# Shaping a nanobody against a thioredoxin family protein

Our target is a thioredoxin family protein from Fusobacteriales.

Target sequence: MLKQLFLDGFSFENFIQISSQEEKGLVKEIQNNIKFSDENLERIKKINKEIFIVTSVETWCPFARVFSTTMNEVAKINNKIKLSFITMGRGTFTSGTILEISEDDFVVPTAIITDETFETKKSFIGYPEVYKNGFKGERLNYFKGEKTELIINEILEKIEELN

Starting nanobody, numbered sequentially rather than by an antibody scheme: QVQLVESGGGLVQAGGSLRLSCAASGFISDVIVLAWYRQAPGKEREWVAAITLDEGSTRYADSVKGRFTISRDNAKNTVYLQMNSLKPEDTAVYYCNVLSLDSGGKLKMYWGQGTQVTVSA

Backbone model:
């Protein structure tokens, strides 16, 4: 199930092609604001096994936009990180089943992170755990891509936890 | 326990029009997106239209652009989908959908129970 779900998804480029000109501009703003610490650059480069990430997204969702854009920039640094995107409609009944999330609780973005076995998995849901008690005035900064290191840290932690 | 309730569905001939409504039974904090989805038998639920409140913009799936219009009446806490030039392929159950952040900062997704739209040739 998970492997086929990854193979059936679309690329980040195709996701952007169906976005509005306004949404493409927001993606560009995020790309311009993404910064990689030296520590995280090294963590990304050290990944030496294939990592597969299938993410449920929608073009209208600002949380999905910042996550998917950040992951696309990460994947440019190390081609061992493979990305695939699916709609919320598909994700609710596929990724939701895999992660044991009910239809009513499923949100975008929801990412499944796995290795080449497609059996061991981790997830990223919504936004970084640091925001579990609210954004406290940081929501617009987050949407602009000014907090992407928080996303990167969590994804790298989950990749490292696969082994 | 907030519920979304859709209305306005029904049977219509191709080329006709329908207006769907969606009302919330109570308060939803910090609404981010209001959307319509649809699901035809044997198909995946697909996005139709959305309003993003922070950006104040409307968006449409390519299959409905120029024919459907999403709007809202914030005073009545109601979302509308005006559907014109209906085609048989528009036949589906239409769902209202709300993305919000609750007071604890958690993303919440609300779905209605759906309203049937049937477009005959």
């Amino acid at each position: 199930m998970l492997k086929q779900l990854f193979l059936d998804g679309f690329s980040f480029e195709n996701f952007i092609q169906i976005s509005s000109q306004e949404e493409k501009g927001l993606v560009k703003e995020i790309q311009n604001n993404i910064k990689f610490s030296d520590e995280n650059l090294e963590r990304i480069k050290k990944i030496n096994k294939e990592i597969f990430i299938v993410t449920s997204v929608e073009t209208w969702c600002p949380f999905a936009r910042v996550f998917s854009t950040t992951m696309n920039e990460v994947a440019k640094i190390n081609n061992k990180i493979k990305l695939s995107f699916i709609t919320m409609g598909r994700g609710t009944f596929t990724s939701g089943t895999i992660l044991e999330i009910s239809e009513d609780d499923f949100v975008v973005p929801t990412a499944i992170i796995t290795d080449e076995t497609f059996e061991t998995k981790k997830s990223f849901i919504g936004y970084p755990e640091v925001y579990k008690n609210g954004f406290k005035g940081e929501r617009l900064n987050y949407f602009k891509g000014e907090k992407t290191e928080l996303i990167i840290n969590e994804i790298l932690e989950k990749i490292e936890e696969l082994n | 326990q907030v519920q979304l309730v859709e209305s306005g569905g029904g049977l219509v001939q191709a080329g006709g029009s329908l207006r769907l409504s969606c009302a919330a039974s109570g308060f939803i904090s910090d609404v981010i997106v209001l959307a319509w989805y649809r699901q035809a038998p044997g198909k995946e639920r697909e996005w139709v239209a959305a309003i993003t409140l922070d950006e104040g913009s409307t968006r449409y799936a390519d299959s409905v652009k120029g024919r459907f219009t999403i709007s809202r009446d914030n005073a009545k806490n109601t979302v509308y989908l005006q559907m014109n030039s209906l085609k048989p392929e528009d036949t589906a159950v239409y769902y209202c959908n709300v993305l919000s952040l609750d007071s604890g900062g958690k993303l919440k997704m609300y779905w209605g129970q759906g309203t049937q739209v049937t477009v005959s040739a």

Nothing here comes from a binding experiment: every structure and outcome is a prediction.

## 1. Lys108Arg

We begin in the binder's CDR3, where Lys108, which has no lasting contact with the target, becomes arginine.

Predicted binding stays about the same. The arginine finds no steady partner either, so the target probably notices little when one positive side chain replaces another here. The starting nanobody remains the current lead.

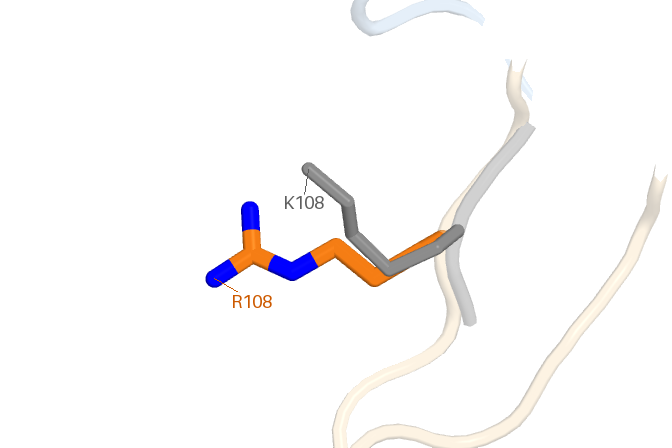
Lys108Arg, with the old side chain gray and the new one orange; target residues, blue in close-ups, are too distant to appear here. Dashes in these pictures mark polar contacts in a single prediction; only those that persist from model to model count as bonds in the text.

## 2. Ala50Val

In CDR2, Ala50 rests against the target's Trp60. This design enlarges it to valine.

The substitution is predicted neither to strengthen nor to weaken binding, and we leave it behind. Valine still meets Trp60, but binder Tyr37 loses its hydrogen bond to target Glu58. Binder Arg59 loses both a salt bridge to target Glu22 and an unfavorable approach to target Arg65, so the effects may partly cancel.

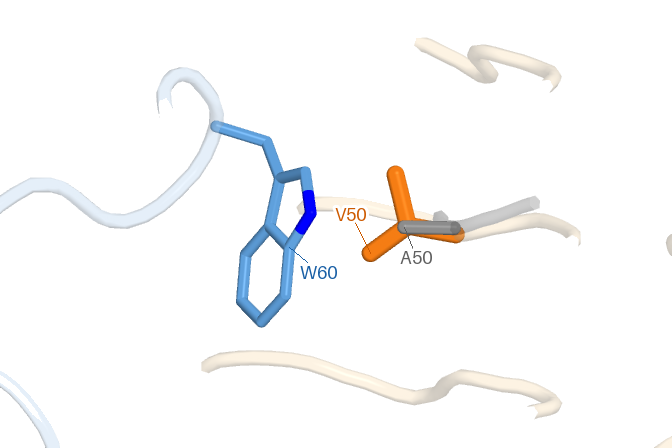
Ala50Val beside the target's Trp60.

## 3. Asp30Glu and Ser57Ala

Now consider a pair. Asp30 in CDR1, salt-bridged to target Arg139, becomes glutamate, while Ser57 in CDR2, which only grazes target Glu22, becomes alanine.

Modelled binding holds level, and neither is kept. Glutamate makes the same bridge, and alanine remains at the fringe of Glu22. Either length of acid seems able to reach the flexible arginine.

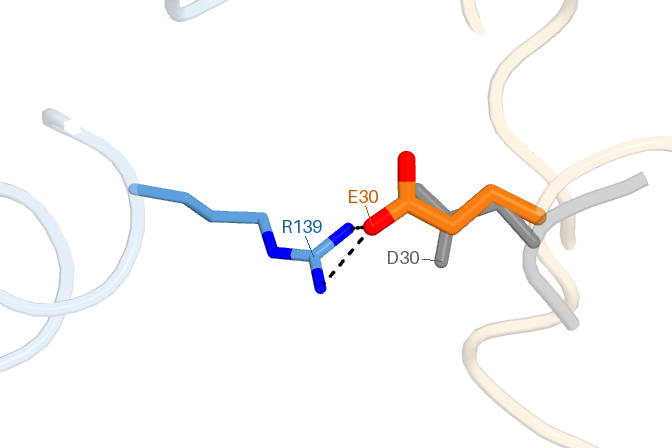
Asp30Glu with the target's Arg139.

## 4. Ile32Val and Leu107Met

Both of these positions touch the target's Phe63. Ile32 in CDR1 shrinks to valine, and Leu107 in CDR3, which also lies along target Val107, Gly126 and Tyr127, becomes methionine.

Together they leave predicted binding essentially unchanged, so the current lead stands. The old contacts survive, methionine adds a backbone hydrogen bond to Tyr127, and binder Leu99 now reaches Phe63. This patch apparently accepts modest exchanges among nonpolar side chains.

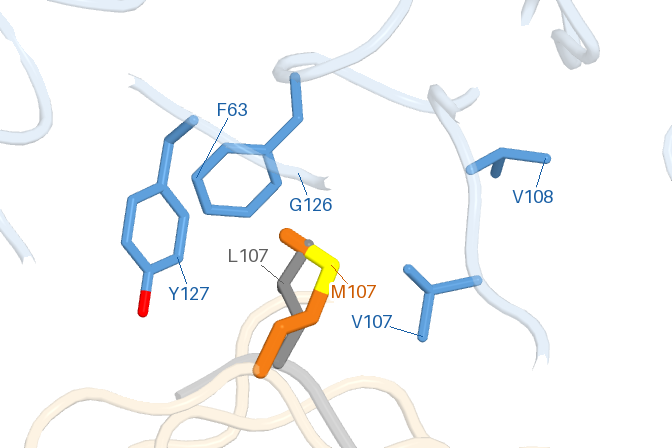
Leu107Met among target Phe63, Val107, Val108, Gly126 and Tyr127.

## 5. Leu101Asp and Met109Ile

Within CDR3, Leu101 leans on target Phe63 and Arg139, and Met109 on target Met88 and Val107. They become aspartate and isoleucine, respectively.

The prediction shows no real shift in binding, and we set the pair aside. Isoleucine keeps methionine's partners. Aspartate gives up Phe63 for a salt bridge to Arg139 and a hydrogen bond to target Tyr127, while binder Arg59 loses its bridge to target Glu22. The new polar contacts may simply repay what is lost.

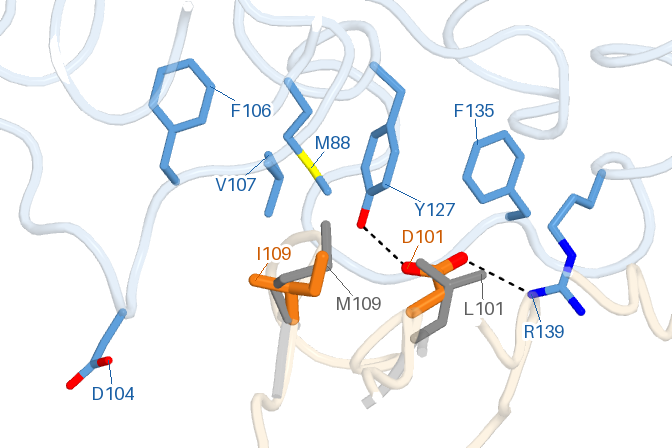
Leu101Asp and Met109Ile, with target residues including Met88, Val107, Tyr127 and Arg139.

## 6. Asp54Leu

Asp54 in CDR2 also forms a salt bridge with target Arg139. What happens when it becomes leucine?

Binding is predicted to stay much as it was, so aspartate stays. Leucine settles against target Leu140 and Phe143, and among other shifts, binder Arg59 gains a hydrogen bond to target Ser20 while binder Ile32 leaves target Phe63. Nonpolar contact plausibly compensates for the missing bridge.

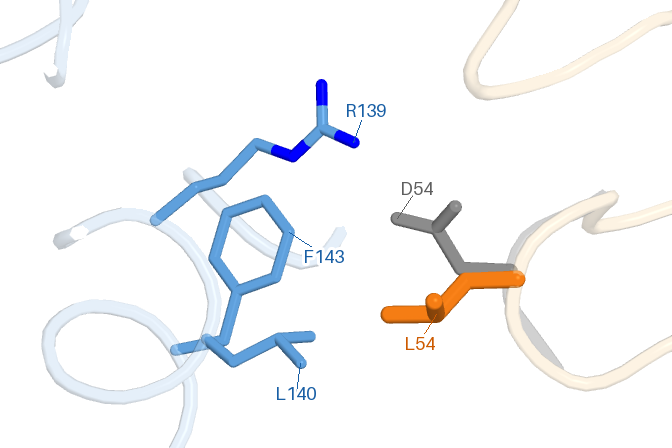
Asp54Leu near target Arg139, Leu140 and Phe143.

## 7. Ile32Phe

We return to Ile32, the CDR1 neighbor of target Phe63, and make it phenylalanine.

This substitution is predicted to weaken binding and is dropped. The ring reaches target Arg139 and Phe143 as well as Phe63, but binder Leu101 loses Arg139, and the hydrogen bond from binder Tyr37 to target Glu58 disappears. The bulky ring may be unsettling the surrounding fit. Notice that a side chain can touch more of the target while the design fares worse.

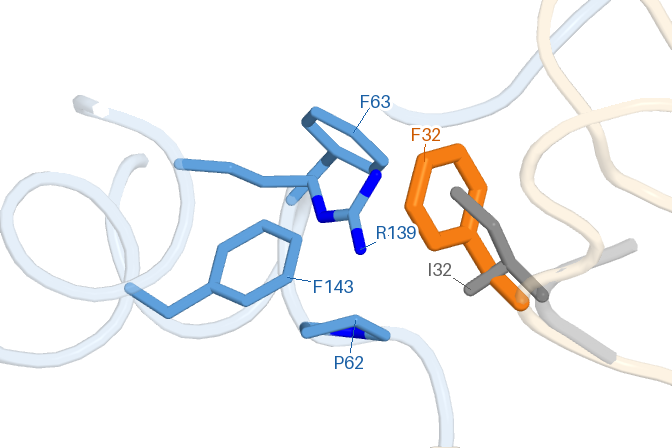
Ile32Phe with target Pro62, Phe63, Arg139 and Phe143.

## 8. Glu55Phe

Glu55 in CDR2 has mixed surroundings: it bridges to target Arg65 but sits near the similarly charged target Glu22. Here it becomes phenylalanine.

Computed binding is comparable to that of the current lead, which we retain. The ring finds target Leu26, and attraction and repulsion vanish together, probably an even trade. Binder Asp54 also loses its bridge to target Arg139.

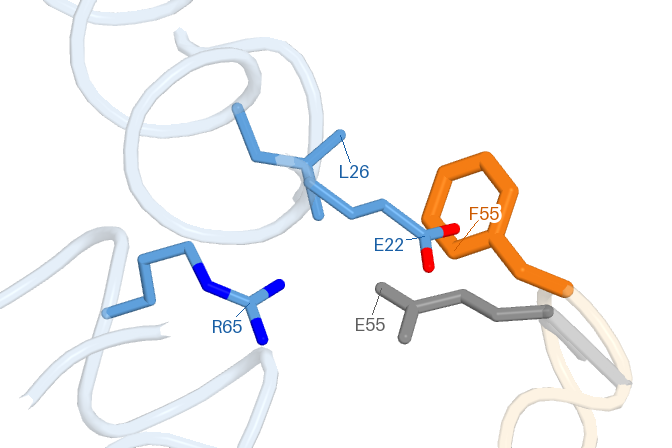
Glu55Phe alongside target Glu22, Leu26 and Arg65.

## 9. Asn97Phe and Gly105Gln

In CDR3, Asn97 just brushes target Met88, and Gly105 makes a backbone hydrogen bond to target Tyr127. This design puts phenylalanine at 97 and glutamine at 105.

We see no appreciable change in predicted binding and carry neither forward. Phenylalanine contacts target Trp60 and Met88, while glutamine keeps the backbone bond and reaches target Lys132, Asn133 and Gly134. Losses elsewhere may offset this: binder Tyr37, Arg45 and Lys106 give up polar links to target Glu58, Glu103 and Tyr127, respectively.

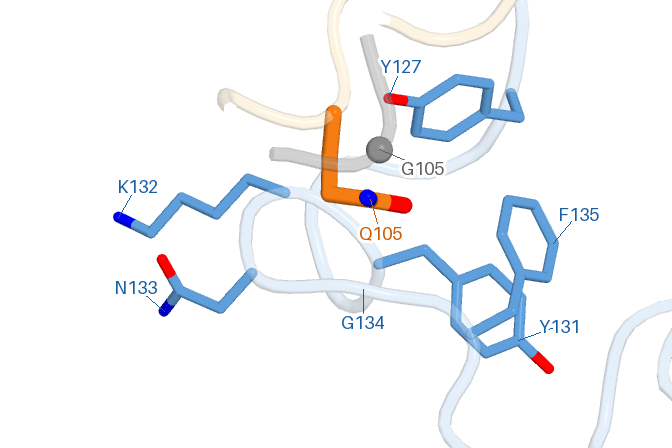
Gly105Gln beside target Tyr127 and the stretch from Tyr131 to Phe135.

## 10. Gly105Asp

Take that same binder glycine, with its backbone bond to target Tyr127, and change it to aspartate.

The effect on predicted binding is neutral, and glycine remains. Aspartate preserves the bond, touches target Asn133 and hydrogen-bonds to the backbone of target Gly134. The contacts do not explain why these additions bring no benefit.

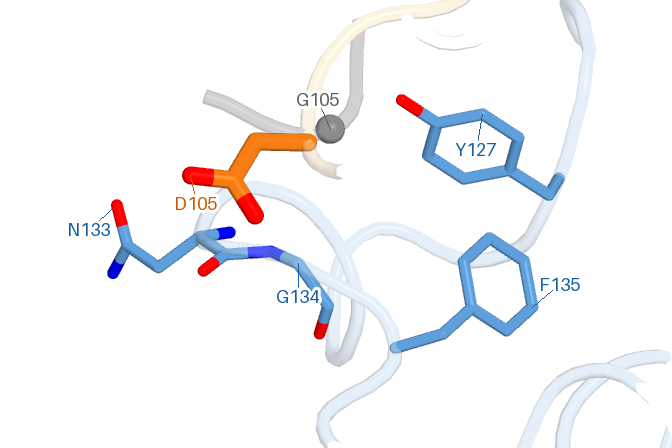
Gly105Asp with target Tyr127, Asn133, Gly134 and Phe135.

## 11. Ile32Glu and Asp54Thr

Next, binder Ile32, against target Phe63, becomes glutamate, and binder Asp54, paired with target Arg139, becomes threonine.

The combination is predicted to weaken binding, and we discard it. The nanobody's placement is too uncertain for us to read new contacts. A charge beside the nonpolar Phe63 is a plausible cause, especially as position 54 tolerates losing its acid in design 6, but neither substitution is tested alone.

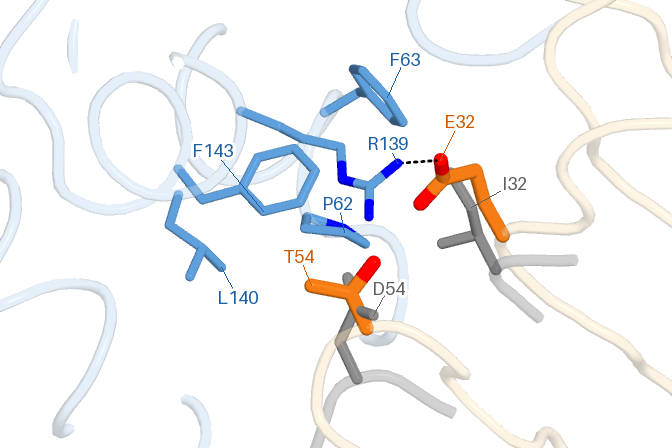
Ile32Glu and Asp54Thr, drawn with target Pro62, Phe63, Arg139, Leu140 and Phe143.

## 12. Glu55Lys

Suppose we reverse the charge of binder Glu55, attracted to target Arg65 and repelled by target Glu22, by making it lysine.

Expected binding hardly moves, and the current lead is unchanged. Lysine has no stable partner. Binder Asp54 loses its bridge to target Arg139, while binder Leu99 gains contact with target Trp60. With both charges nearby, position 55 seems to have little preference.

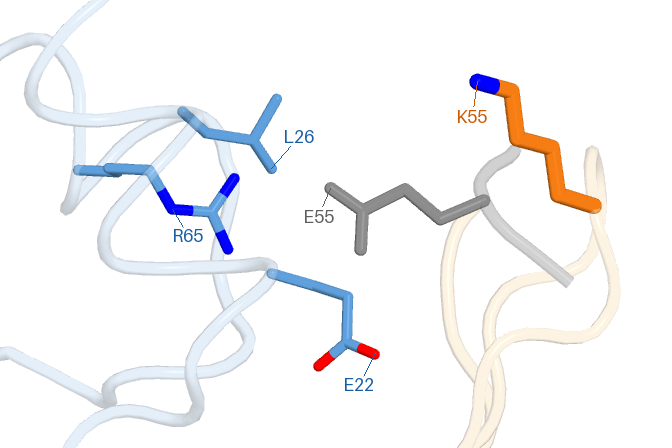
Glu55Lys near target Glu22, Leu26 and Arg65.

## 13. Thr52Ile and Gly56Asp

In CDR2, Thr52 makes only glancing contact with target Trp60, and Gly56 has no consistent partner. They become isoleucine and aspartate, respectively.

This pair is predicted to strengthen binding, and the design becomes the current lead. Isoleucine now sits against Trp60, while aspartate remains unengaged. Replacing a hydroxyl with more hydrocarbon beside an indole ring is a likely explanation, although we cannot divide the credit between substitutions made together.

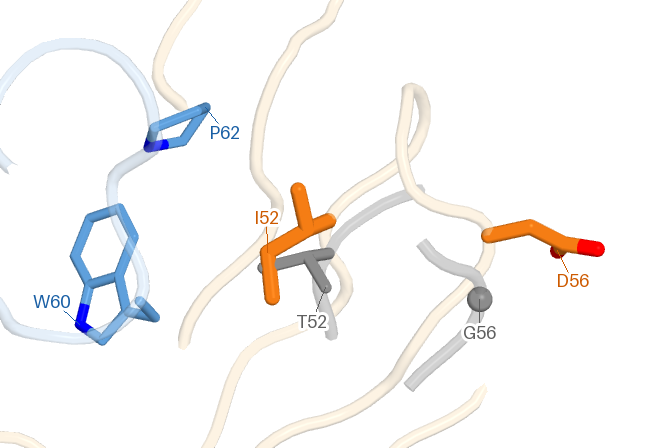
Thr52Ile and Gly56Asp with target Trp60 and Pro62.

## 14. Leu99Phe

On that background, Leu99 in CDR3, which scarcely reaches target Cys61, becomes phenylalanine.

The prediction is stronger binding, so the substitution joins the current lead. The ring nestles against target Trp60, Cys61, Phe63 and Val107, and binder Arg59 no longer crowds target Arg65. Phenylalanine probably fills a hydrophobic space that leucine leaves partly empty. Compare position 32, where the same ring seems to disturb its neighbors.

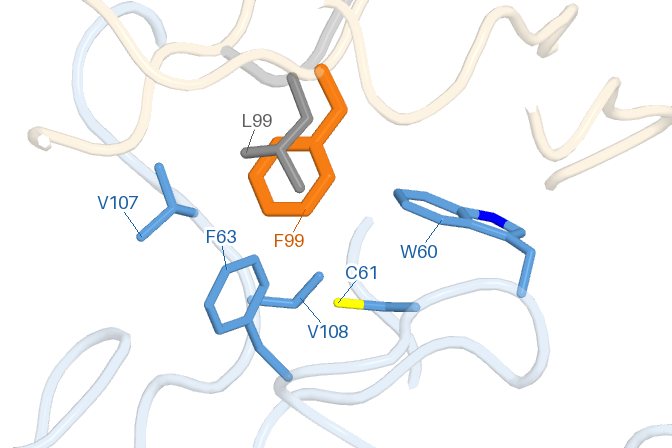
Leu99Phe among target Trp60, Cys61, Phe63, Val107 and Val108.

## 15. Val33Ala

Val33 in CDR1 lies against target Trp60. This design trims it to alanine.

The substitution is predicted to strengthen binding by a large margin, and we keep it. Alanine still touches Trp60, binder Ile52 now reaches target Pro62, and binder Asp54 meets target Phe143, although binder Arg59 again approaches target Arg65. The smaller side chain may let neighboring residues settle closer, an effect that could depend on Ile52 and Phe99 already being present.

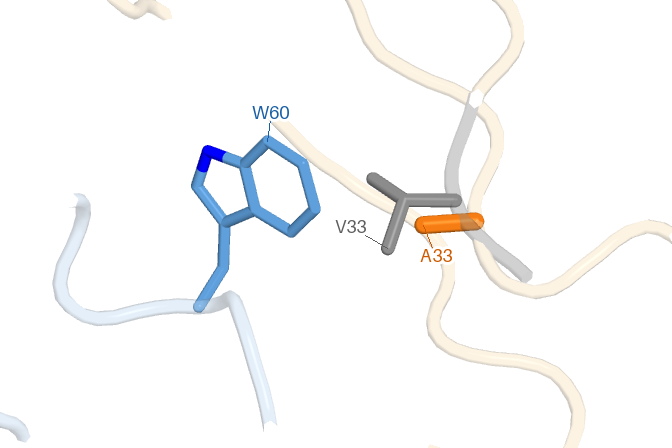
Val33Ala beside the target's Trp60.

## What this target wants from a binder

The best design overall carries Val33Ala, Thr52Ile, Gly56Asp and Leu99Phe. It is predicted to bind far more strongly than the starting nanobody, and its interface is modelled with confidence.

Final sequence: QVQLVESGGGLVQAGGSLRLSCAASGFISDVIALAWYRQAPGKEREWVAAIILDEDSTRYADSVKGRFTISRDNAKNTVYLQMNSLKPEDTAVYYCNVFSLDSGGKLKMYWGQGTQVTVSA

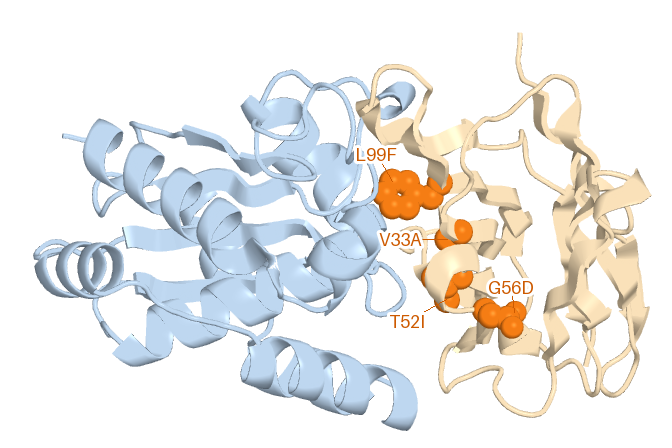
The whole final complex, with the target pale blue, the binder pale orange and side chains that differ from the start as orange spheres.

Above all, the predictions favor a close nonpolar fit around the target's Trp60 to Phe63 stretch. On the binder, that means a small residue at 33, an aromatic ring at 99 and a medium aliphatic side chain at 32, supported by Trp47 and Ala50. Isoleucine at 52 fits this picture, though it is only tested with Asp56. Binder Leu107, Met109 and Trp111 extend the nonpolar contact across target Tyr127, Val107 and Met88.

Around that core, the favored design pairs complementary charges: binder Asp30 and Asp54 with target Arg139, binder Glu44 with target Arg90, and binder Arg59 with target Glu22 and Glu23. Binder Tyr37 hydrogen-bonds to target Glu58 and Trp60. The replacements tried alone at binder positions 54, 55, 105 and 108 bring no predicted gain.

The predictions argue against a bulky ring at binder position 32 and, less certainly, a charge there. They also discourage even valine's bulk at 33 once its neighbors are enlarged, and give little reward for new contacts that come at the expense of existing ones.